The target is a phage gp6-like head-tail connector protein from Lactobacillales: MVILDSIKKSMRIDHTIDDDFIQQLIDTAGEYIKSAIDSSATDKDMDNYQQFDLAVSLLTQHWYLNRQEASSERIPVTVQALVQQMRGAYYANH

The starting binder is an antibody Fv: VH: QVQLVQSGAEVKKPGASVKVSCKASGYNIKYSTMNWMRQAPGQGLEWMGWILKVVDVAKYADKFQGRVTFTLDTSISTAYMELSRLRSDDTAVYYCARLPTMYNPKVSYWGQGTLVTVSS VL: DVVMTQSPLSLPVTLGQPASISCRSSQSLVRSDGTNMLHWYLQKPGQSPQLLIYKASNRASGVPDRFSGSGSGTDFTLKISRVEAEDVGVYYCMQGLQLPYTFGQGTKLEIK

In silico complex, binder last:
Amino acid sequence: MVILDSIKKSMRIDHTIDDDFIQQLIDTAGEYIKSAIDSSATDKDMDNYQQFDLAVSLLTQHWYLNRQEASSERIPVTVQALVQQMRGAYYANH
Amino acid sequence: QVQLVQSGAEVKKPGASVKVSCKASGYNIKYSTMNWMRQAPGQGLEWMGWILKVVDVAKYADKFQGRVTFTLDTSISTAYMELSRLRSDDTAVYYCARLPTMYNPKVSYWGQGTLVTVSS
Amino acid sequence: DVVMTQSPLSLPVTLGQPASISCRSSQSLVRSDGTNMLHWYLQKPGQSPQLLIYKASNRASGVPDRFSGSGSGTDFTLKISRVEAEDVGVYYCMQGLQLPYTFGQGTKLEIK
Repeated sequence: MVILDSIKKSMRIDHTIDDDFIQQLIDTAGEYIKSAIDSSATDKDMDNYQQFDLAVSLLTQHWYLNRQEASSERIPVTVQALVQQMRGAYYANH
Repeated sequence: QVQLVQSGAEVKKPGASVKVSCKASGYNIKYSTMNWMRQAPGQGLEWMGWILKVVDVAKYADKFQGRVTFTLDTSISTAYMELSRLRSDDTAVYYCARLPTMYNPKVSYWGQGTLVTVSS
Repeated sequence: DVVMTQSPLSLPVTLGQPASISCRSSQSLVRSDGTNMLHWYLQKPGQSPQLLIYKASNRASGVPDRFSGSGSGTDFTLKISRVEAEDVGVYYCMQGLQLPYTFGQGTKLEIK
């Protein structure tokens, strides 16, 4: 499970000013990644579960670090790769 | 304090379109899903879909695919739902909402609802 | 789509008595971490739905402790230990595990 404190540690944030916003980003990244994978496949495989949390964390950090710039339609290539891995694992098992 | 305020009731004829607005305050709507539900008179709740502006993605329930469009204007913090080719069975109260999410299941904020009546 | 089935659909109850509402999903709502993406809402007359219980068993903020949720997988229950007049309305279960999000048909609770 992605949590606020682990993301703050990864970005070396030691204040609480943006906690509500970062939490909003975590929530939203989770919903987006879920929608980008066939929703029947999410969270059924431990490997997919761990890759899911990583993708959410990376996307959250991407949005946070780029919050004053152009649209985040440019999803990080690492997030795209994780999504494709999770989709591939689902279809290989079904 | 999060608040969602919707546009007023509408009366439409079959074949027309309706556009319902949902003005958000207390958070940044660019970085949150905005869900739309409807509830026909005396009936249950039905999820129509959501929009996520930060990536310009909308997801629509299959029943509404091709007739509904979600848009969002971040400059006035307002989301819109447009339903076209209206039929009498589209008569319902339409809601915008933030729903529970995987990482924050406590989230639940709903607009007050917008009655759309479709009649000849 | 995940089908959510509630019973009963109509629930007349005497003030102060317990009430119980069942919700069954057509597929499991449990995640690999053991949490269930099943939520309960109350829609009071003339109001928008409000969250009562999230993740099957957790009360939302401000919800009285006479409300409790239980169950896992495909079978879930909402209980009210002592029904009060303010509890009148329609209760919905909702799954938040996968798109499209789906609701049960609703259970109308009335005081008889």

The site is a mostly helical surface where acidic residues such as D27, E31 and D43 lie among hydrophobic ones such as F21, F52 and W63. Binder residues carry H: or L: for the heavy or light chain, target residues have no prefix, and numbering is sequential along each chain. Every structure and effect on binding here is a computed guess, not a measurement. Each variant is built on the current lead, the best design so far, and its edits are kept only if it takes over.

## H:M102Y

H:M102, in CDR-H3, rests against D43 and F52 and hydrogen-bonds to E31 through its backbone. What's the likely effect of H:M102Y?

Likely a loss in binding. The tyrosine trades those contacts for M1, and neighboring H:Y103 loses G30. In these surroundings, the rigid ring apparently fails to settle where the flexible methionine sits.

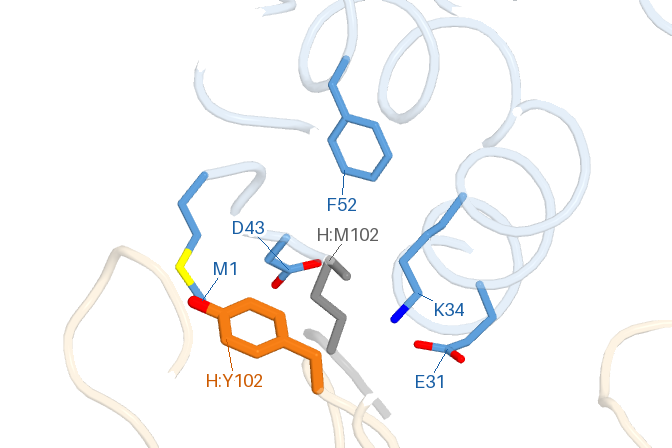
H:M102Y near E31, D43 and F52, with the old side chain gray, the new one orange and target residues blue. Throughout, dashed lines are the polar contacts of just the one model drawn; the description keeps to bonds found in a majority of the models.

## H:T101Q

H:T101, in the same loop, lies against D27 and E31. Is H:T101Q better, worse or the same as the current lead?

About the same, by prediction. Glutamine keeps only D27. Elsewhere, a backbone hydrogen bond to D27 appears as one to E31 goes, and L:R31 moves its salt bridge from D43 to D47. These exchanges may cancel out.

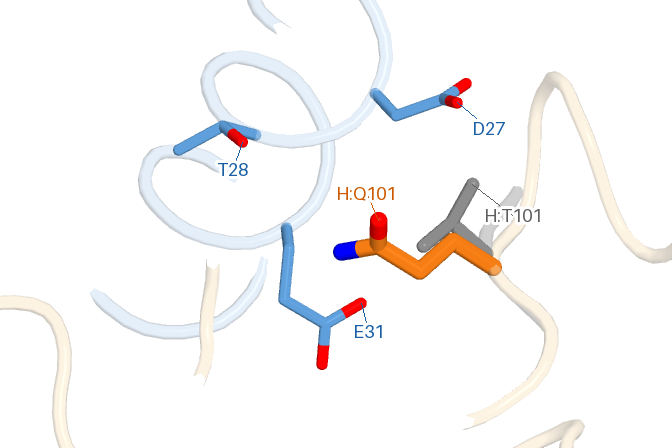
H:T101Q beside D27, T28 and E31.

## Four edits across both chains

H:V54 in CDR-H2 touches W63, and H:T101 touches D27 and E31. In CDR-L3, L:L97 grazes K34 and L:Y101 hydrogen-bonds to E31. Do H:V54W, H:T101F, L:L97Y and L:Y101R together improve affinity?

No, predicted affinity drops sharply. The variant cannot be placed reliably on the target, so there are no new contacts to read. Three new aromatic rings may crowd the interface, but no single edit can be blamed.

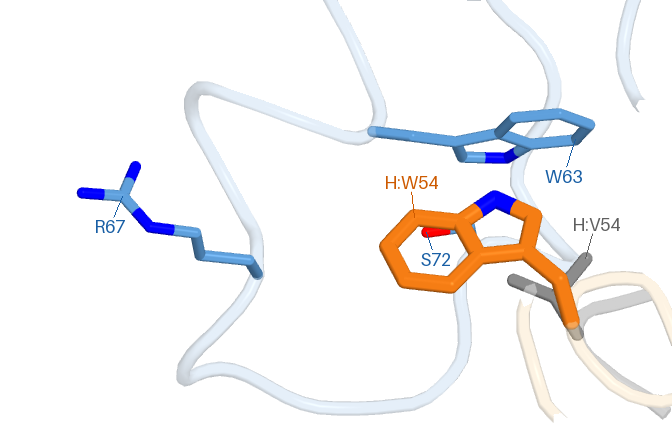
H:V54W near W63, R67 and S72, with the variant overlaid on the current lead's pose.

## H:M102Q and L:G96T

H:M102 contacts E31, D43 and F52, while L:G96 in CDR-L3 has no lasting target partner. How would binding shift with H:M102Q and L:G96T?

It would likely weaken a great deal, and no dependable binding geometry emerges. A polar amide may be a poor substitute for methionine against F52, though the two edits aren't separated.

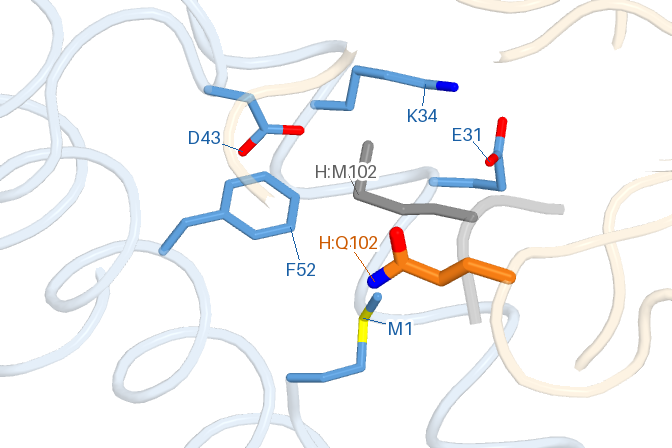
H:M102Q near E31, D43 and F52, with the variant overlaid on the current lead's pose.

## Edits in CDR-H1, CDR-H3 and CDR-L1

H:Y31 in CDR-H1 nestles against F21, L25 and W63, and H:M102 against D43 and F52. In CDR-L1, L:R31 forms a salt bridge with D43, while L:M37 has no regular contact. What happens to binding with H:Y31F, H:M102Y, L:R31K and L:M37D?

It likely goes up, and this variant becomes the current lead. H:F31 keeps the old contacts, including backbone hydrogen bonds to Q24 and T28, and adds R67 and S72. H:Y102 touches M1, D43, M46 and F52, retains the backbone bond to E31 and hydrogen-bonds to D47. L:K31 touches D43 without the salt bridge, and L:D37 sits against D43 despite their shared charge.

Since H:M102Y alone is predicted to hurt, its value seems to depend on its neighbors. Perhaps the shorter light-chain residues leave room for the ring, but the credit belongs to the set.

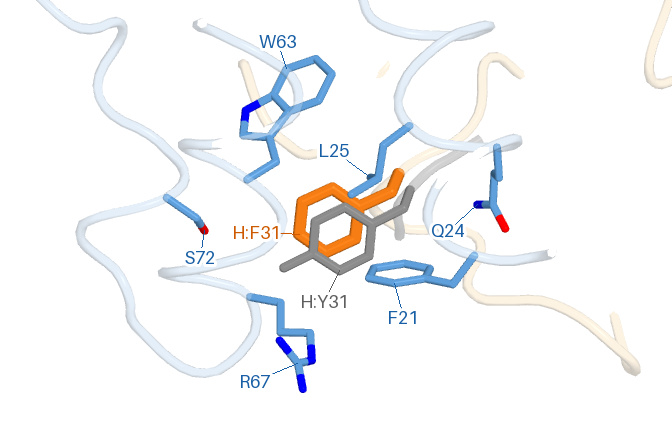
H:Y31F among F21, L25, W63, R67 and S72.

## H:N104D and L:D37E

H:N104 in CDR-H3 hydrogen-bonds to D27, and L:D37 lies against D43. What's the likely effect of H:N104D with L:D37E?

Likely a large loss in binding. H:D104 only brushes Q23 and D27, L:E37 remains near D43, and H:Y102 loses M1 and M46. Replacing a hydrogen-bond donor with a negative charge beside D27 plausibly turns attraction into repulsion, though either edit could contribute.

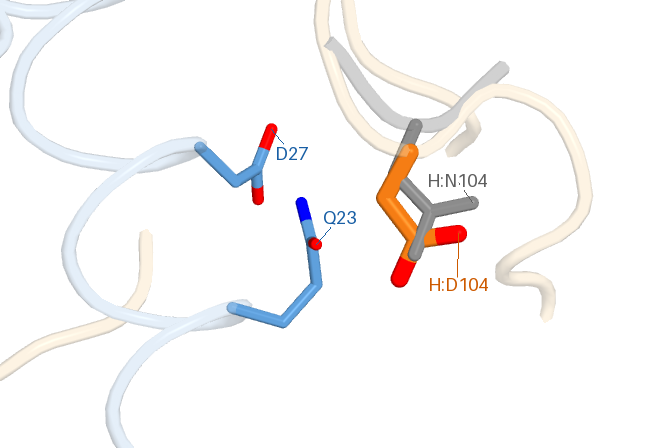
H:N104D beside Q23 and D27.

## H:Y27F and H:Y103W

H:Y27 in CDR-H1 touches Q24. H:Y103 in CDR-H3 sits among M1, V2, I26, G30, F52 and V56 and hydrogen-bonds to D53. Is H:Y27F with H:Y103W better, worse or the same?

Much worse, by prediction. H:F27 hardly reaches Q24, and H:W103 picks up D27 but loses V2, V56 and the D53 bond. Tryptophan may be too bulky for this pocket, which would also account for H:Y102 losing E31 and M46.

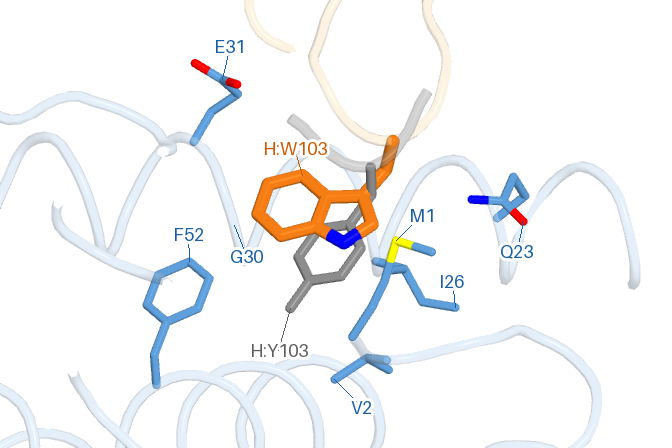
H:Y103W among M1, V2, I26, G30 and F52.

## Both CDR-H3 tyrosines and two more

H:L52 in CDR-H2 leans on T28 and Y32, H:Y102 and H:Y103 cover the patch around F52, and L:S32 in CDR-L1 makes a backbone hydrogen bond to D47. Do H:L52Q, H:Y102T, H:Y103T and L:S32L improve affinity?

No, predicted affinity falls steeply, and the binder finds no convincing placement. Two small threonines probably cannot fill the space of two rings, although the other edits may add to the damage.

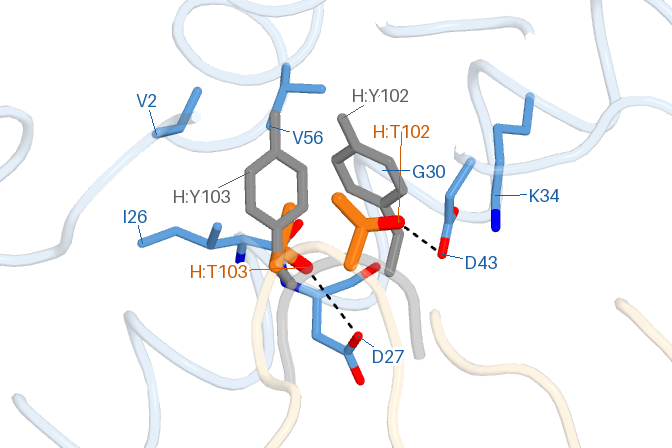
H:Y102T and H:Y103T near V2, I26, G30, D43 and V56.

## H:W50T

H:W50 in CDR-H2 rests on S35. How would binding shift with H:W50T?

It would likely weaken. Threonine makes no lasting contact, H:K30 in CDR-H1 loses S72 and E73, and H:T101 loses D27. Those wider changes suggest that the large ring also braces the binding loops.

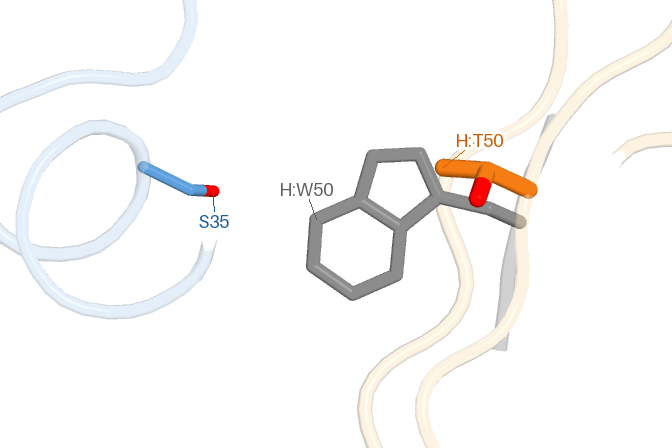
H:W50T beside S35.

## Edits in CDR-H1 and CDR-H3

H:N28 bonds to Q24 through its backbone, and H:K30 hydrogen-bonds to S72 and pairs with E73. H:F31 and H:Y102 occupy the patches around W63 and F52. What happens to binding with H:N28P, H:K30L, H:F31Y and H:Y102P?

It likely goes far down. The prolines only skim Q24 and D27, H:L30 has no stable partner, and H:Y31 loses R67, S72 and its Q24 bond. Proline restricts the backbone and cannot donate a hydrogen bond, which may compound the loss of a ring and a salt bridge.

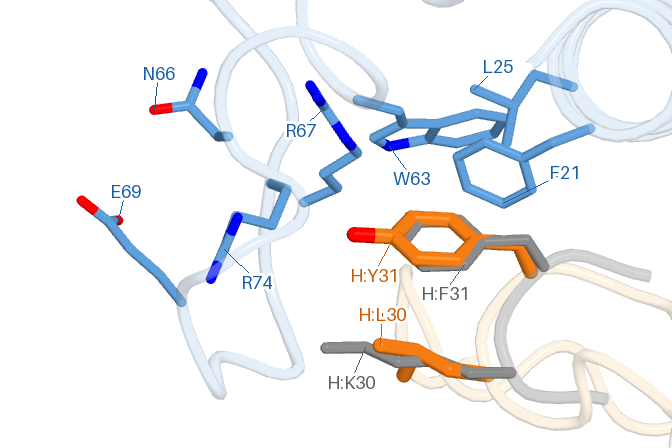
H:F31Y and H:K30L near F21, L25, W63, R67 and E69.

## Edits in four loops

H:S32 in CDR-H1 touches Q24, H:Y103 bonds to D53, L:D37 abuts D43 and L:Y101 bonds to E31. What's the likely effect of H:S32M, H:Y103F, L:D37A and L:Y101L?

Likely a large loss. H:F103 keeps the pocket contacts but has no hydroxyl for D53, and both edited light-chain residues lose touch with the target. H:M32 still meets Q24, yet H:N28 and H:F31 lose their backbone bonds to it. The missing polar contacts probably add up.

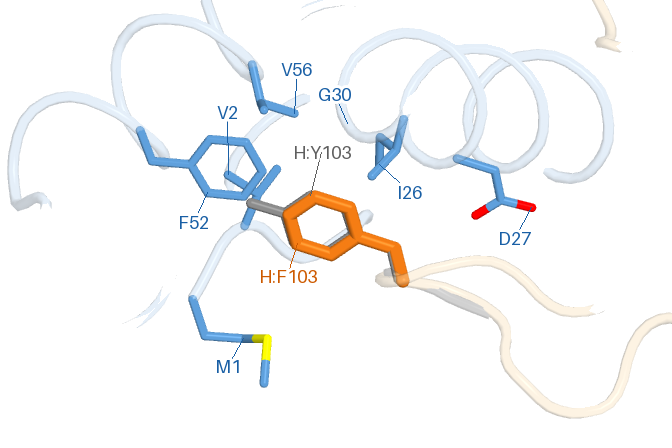
H:Y103F among M1, V2, I26, F52 and V56.

## L:Y101F

L:Y101 hydrogen-bonds to E31 from CDR-L3. Is L:Y101F better, worse or the same as the current lead?

The prediction is about the same. Phenylalanine drops the E31 bond, and H:K30 loses its links to S72 and E73. Neither the hydroxyl nor those links appear to be worth much on their own.

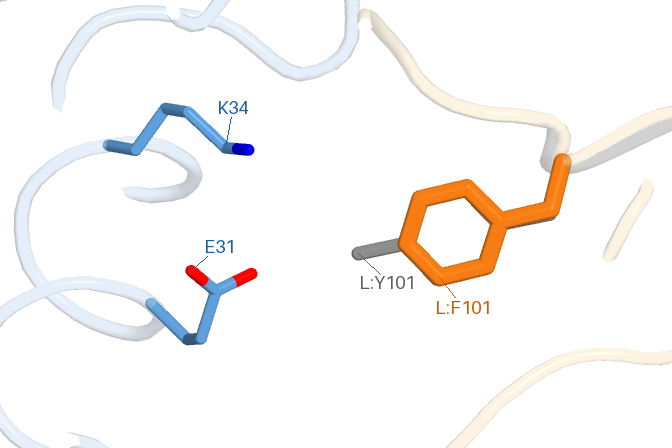
L:Y101F beside E31 and K34.

## Edits in CDR-H2 and CDR-H3

H:W50 rests on S35, H:K59 grazes it, and H:R98 just reaches Q24. H:Y102 sits against M46 and F52 and bonds to D47. Do H:W50S, H:K59Y, H:R98T and H:Y102H improve affinity?

No, a large drop is predicted. The first three new residues make no consistent contact, and H:H102 offers only a hydrogen bond to D43. Shrinking H:W50 is already unfavorable in H:W50T, and the lost packing at H:102 probably costs more on top.

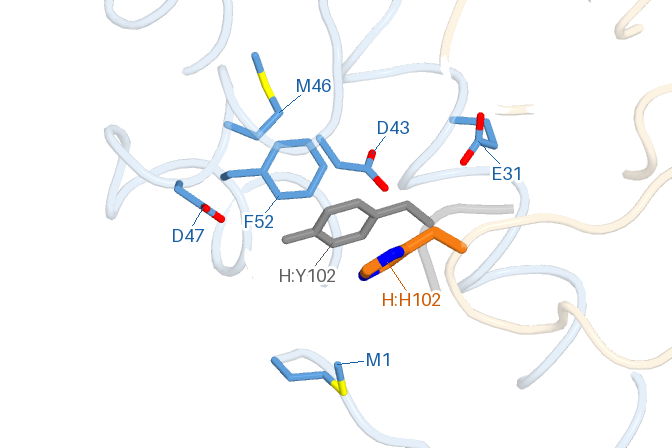
H:Y102H near D43, M46, D47 and F52.

## L:K31Y

L:K31 in CDR-L1 lies against D43. How would binding shift with L:K31Y?

It would likely weaken, even though the tyrosine hydrogen-bonds to D43 and adds contact with K44. Meanwhile H:Y102 loses M46, and H:K30 loses S72 and E73. A flexible positive side chain may suit this acidic corner better than a neutral ring.

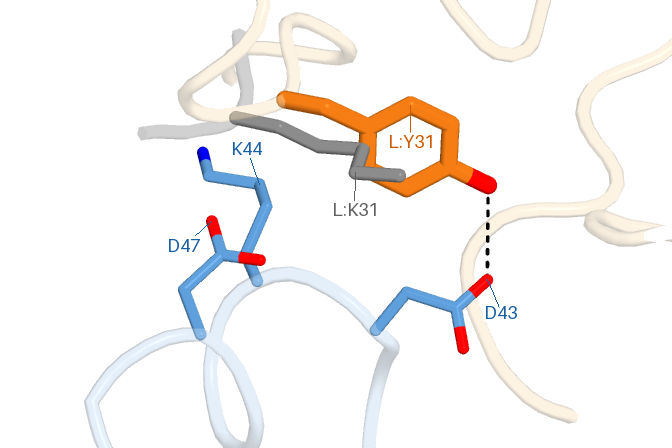
L:K31Y beside D43, K44 and D47.

## H:N28D

H:N28 in CDR-H1 makes a backbone hydrogen bond to Q24. What happens to binding in the H:N28D variant?

It likely stays put. Aspartate keeps the bond, although H:T101 slips off D27. A contact made through the backbone presumably tolerates a side chain of similar shape.

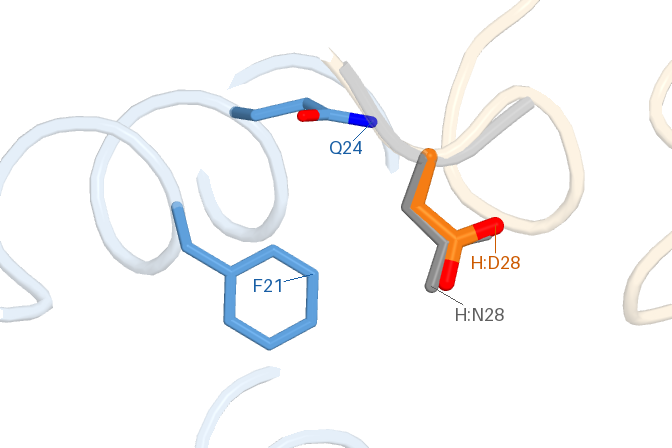
H:N28D beside F21 and Q24.

## H:V54I and H:Y102I

H:V54 touches W63, while H:Y102 reaches M1, D43, M46, D47 and F52 and bonds to E31. What's the likely effect of H:V54I with H:Y102I?

Likely a loss in binding. H:I54 keeps W63 and gains packing and a backbone bond with E73. H:I102 holds E31 and D43 and adds K34, but gives up the rest. The shorter reach at H:102 may outweigh any gain in CDR-H2.

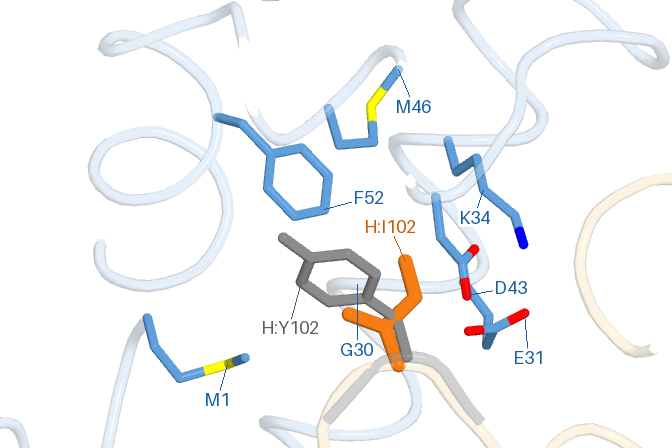
H:Y102I near E31, K34, D43, M46 and F52.

## L:Y101R

L:Y101 offers E31 a hydrogen bond from an uncharged side chain. Is L:Y101R better, worse or the same as the current lead?

Better, by prediction, and it becomes the current lead. Arginine forms a salt bridge with E31, which apparently outweighs its closeness to the positive K34. With tyrosine and phenylalanine about equal here, charge is the likely advantage. The same edit appears in an earlier, poorly rated set of four, so a group's result need not apply to each member.

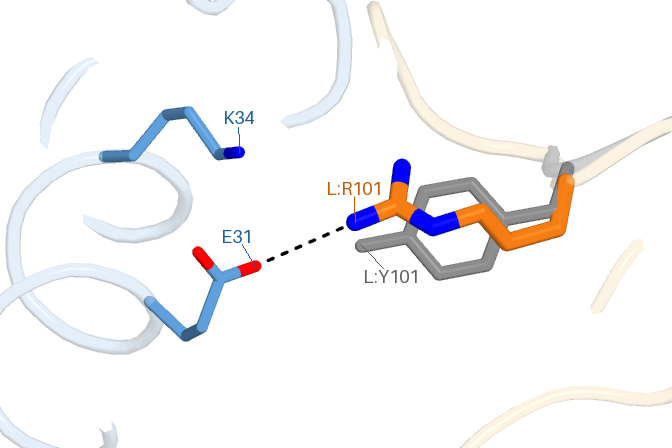
L:Y101R beside E31 and K34.

## H:L52I and L:G96T

H:L52 leans on T28 and Y32, and L:G96 now brushes K34 and D43. Do H:L52I and L:G96T improve affinity?

Yes, predicted affinity improves, and both edits are kept. H:I52 adds E31, while L:T96 remains at the fringe of contact. H:V57 gains Y32 and H:Y103 gains I3, though both CDR-H3 tyrosines lose M1 and H:Y102 loses its E31 bond. Isoleucine may fit the helix more snugly, or threonine may stiffen CDR-L3; their effects aren't separated.

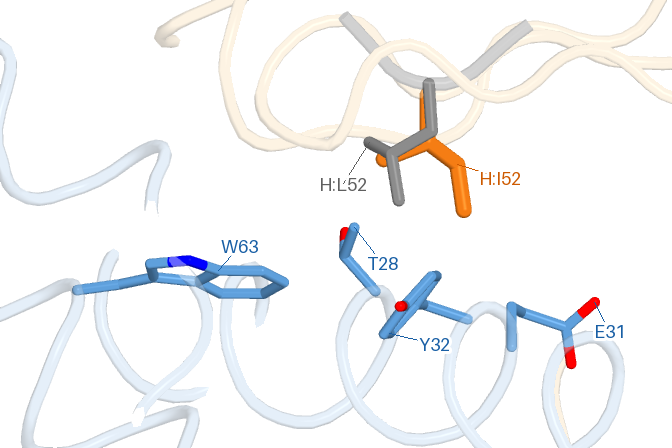
H:L52I near T28, E31, Y32 and W63.

## What the target wants

This last variant is the best overall, predicted to bind far better than the start and with a confidently modelled interface. It carries H:Y31F, H:L52I, H:M102Y, L:R31K, L:M37D, L:G96T and L:Y101R.

Its sequence is: VH: QVQLVQSGAEVKKPGASVKVSCKASGYNIKFSTMNWMRQAPGQGLEWMGWIIKVVDVAKYADKFQGRVTFTLDTSISTAYMELSRLRSDDTAVYYCARLPTYYNPKVSYWGQGTLVTVSS VL: DVVMTQSPLSLPVTLGQPASISCRSSQSLVKSDGTNDLHWYLQKPGQSPQLLIYKASNRASGVPDRFSGSGSGTDFTLKISRVEAEDVGVYYCMQTLQLPRTFGQGTKLEIK

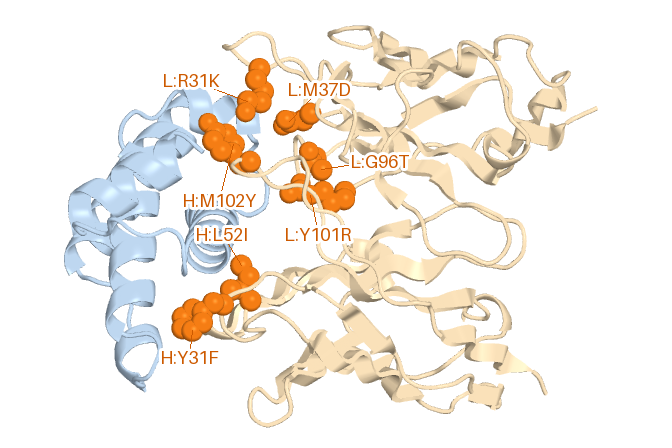
The final complex, with the target pale blue, the binder pale orange and side chains that differ from the start as orange spheres.

The predictions favor three aromatic anchors: H:F31 against F21, L25 and W63; H:Y102 against M46 and F52, bonded to D47; and H:Y103 against I26, F52 and V56, bonded to D53. Most of that evidence comes from combined edits, and H:Y102 is favored only alongside the edits it arrives with.

Around the anchors, they favor a large ring at H:50 and a branched hydrophobic residue at H:52. Facing the target's acids, they favor arginine at L:101 for E31, lysine at L:31 near D43 and D47, and a neutral hydrogen-bond donor at H:104 for D27. L:D37 shows that a like charge can be tolerated, and H:28 and H:101 each accept a polar alternative.

Variants fare poorly in the predictions when they shrink H:W50, replace either CDR-H3 tyrosine, put prolines in the contact loops or point an acid at D27. Extra contacts at the edge do not appear to repay a disturbed anchor.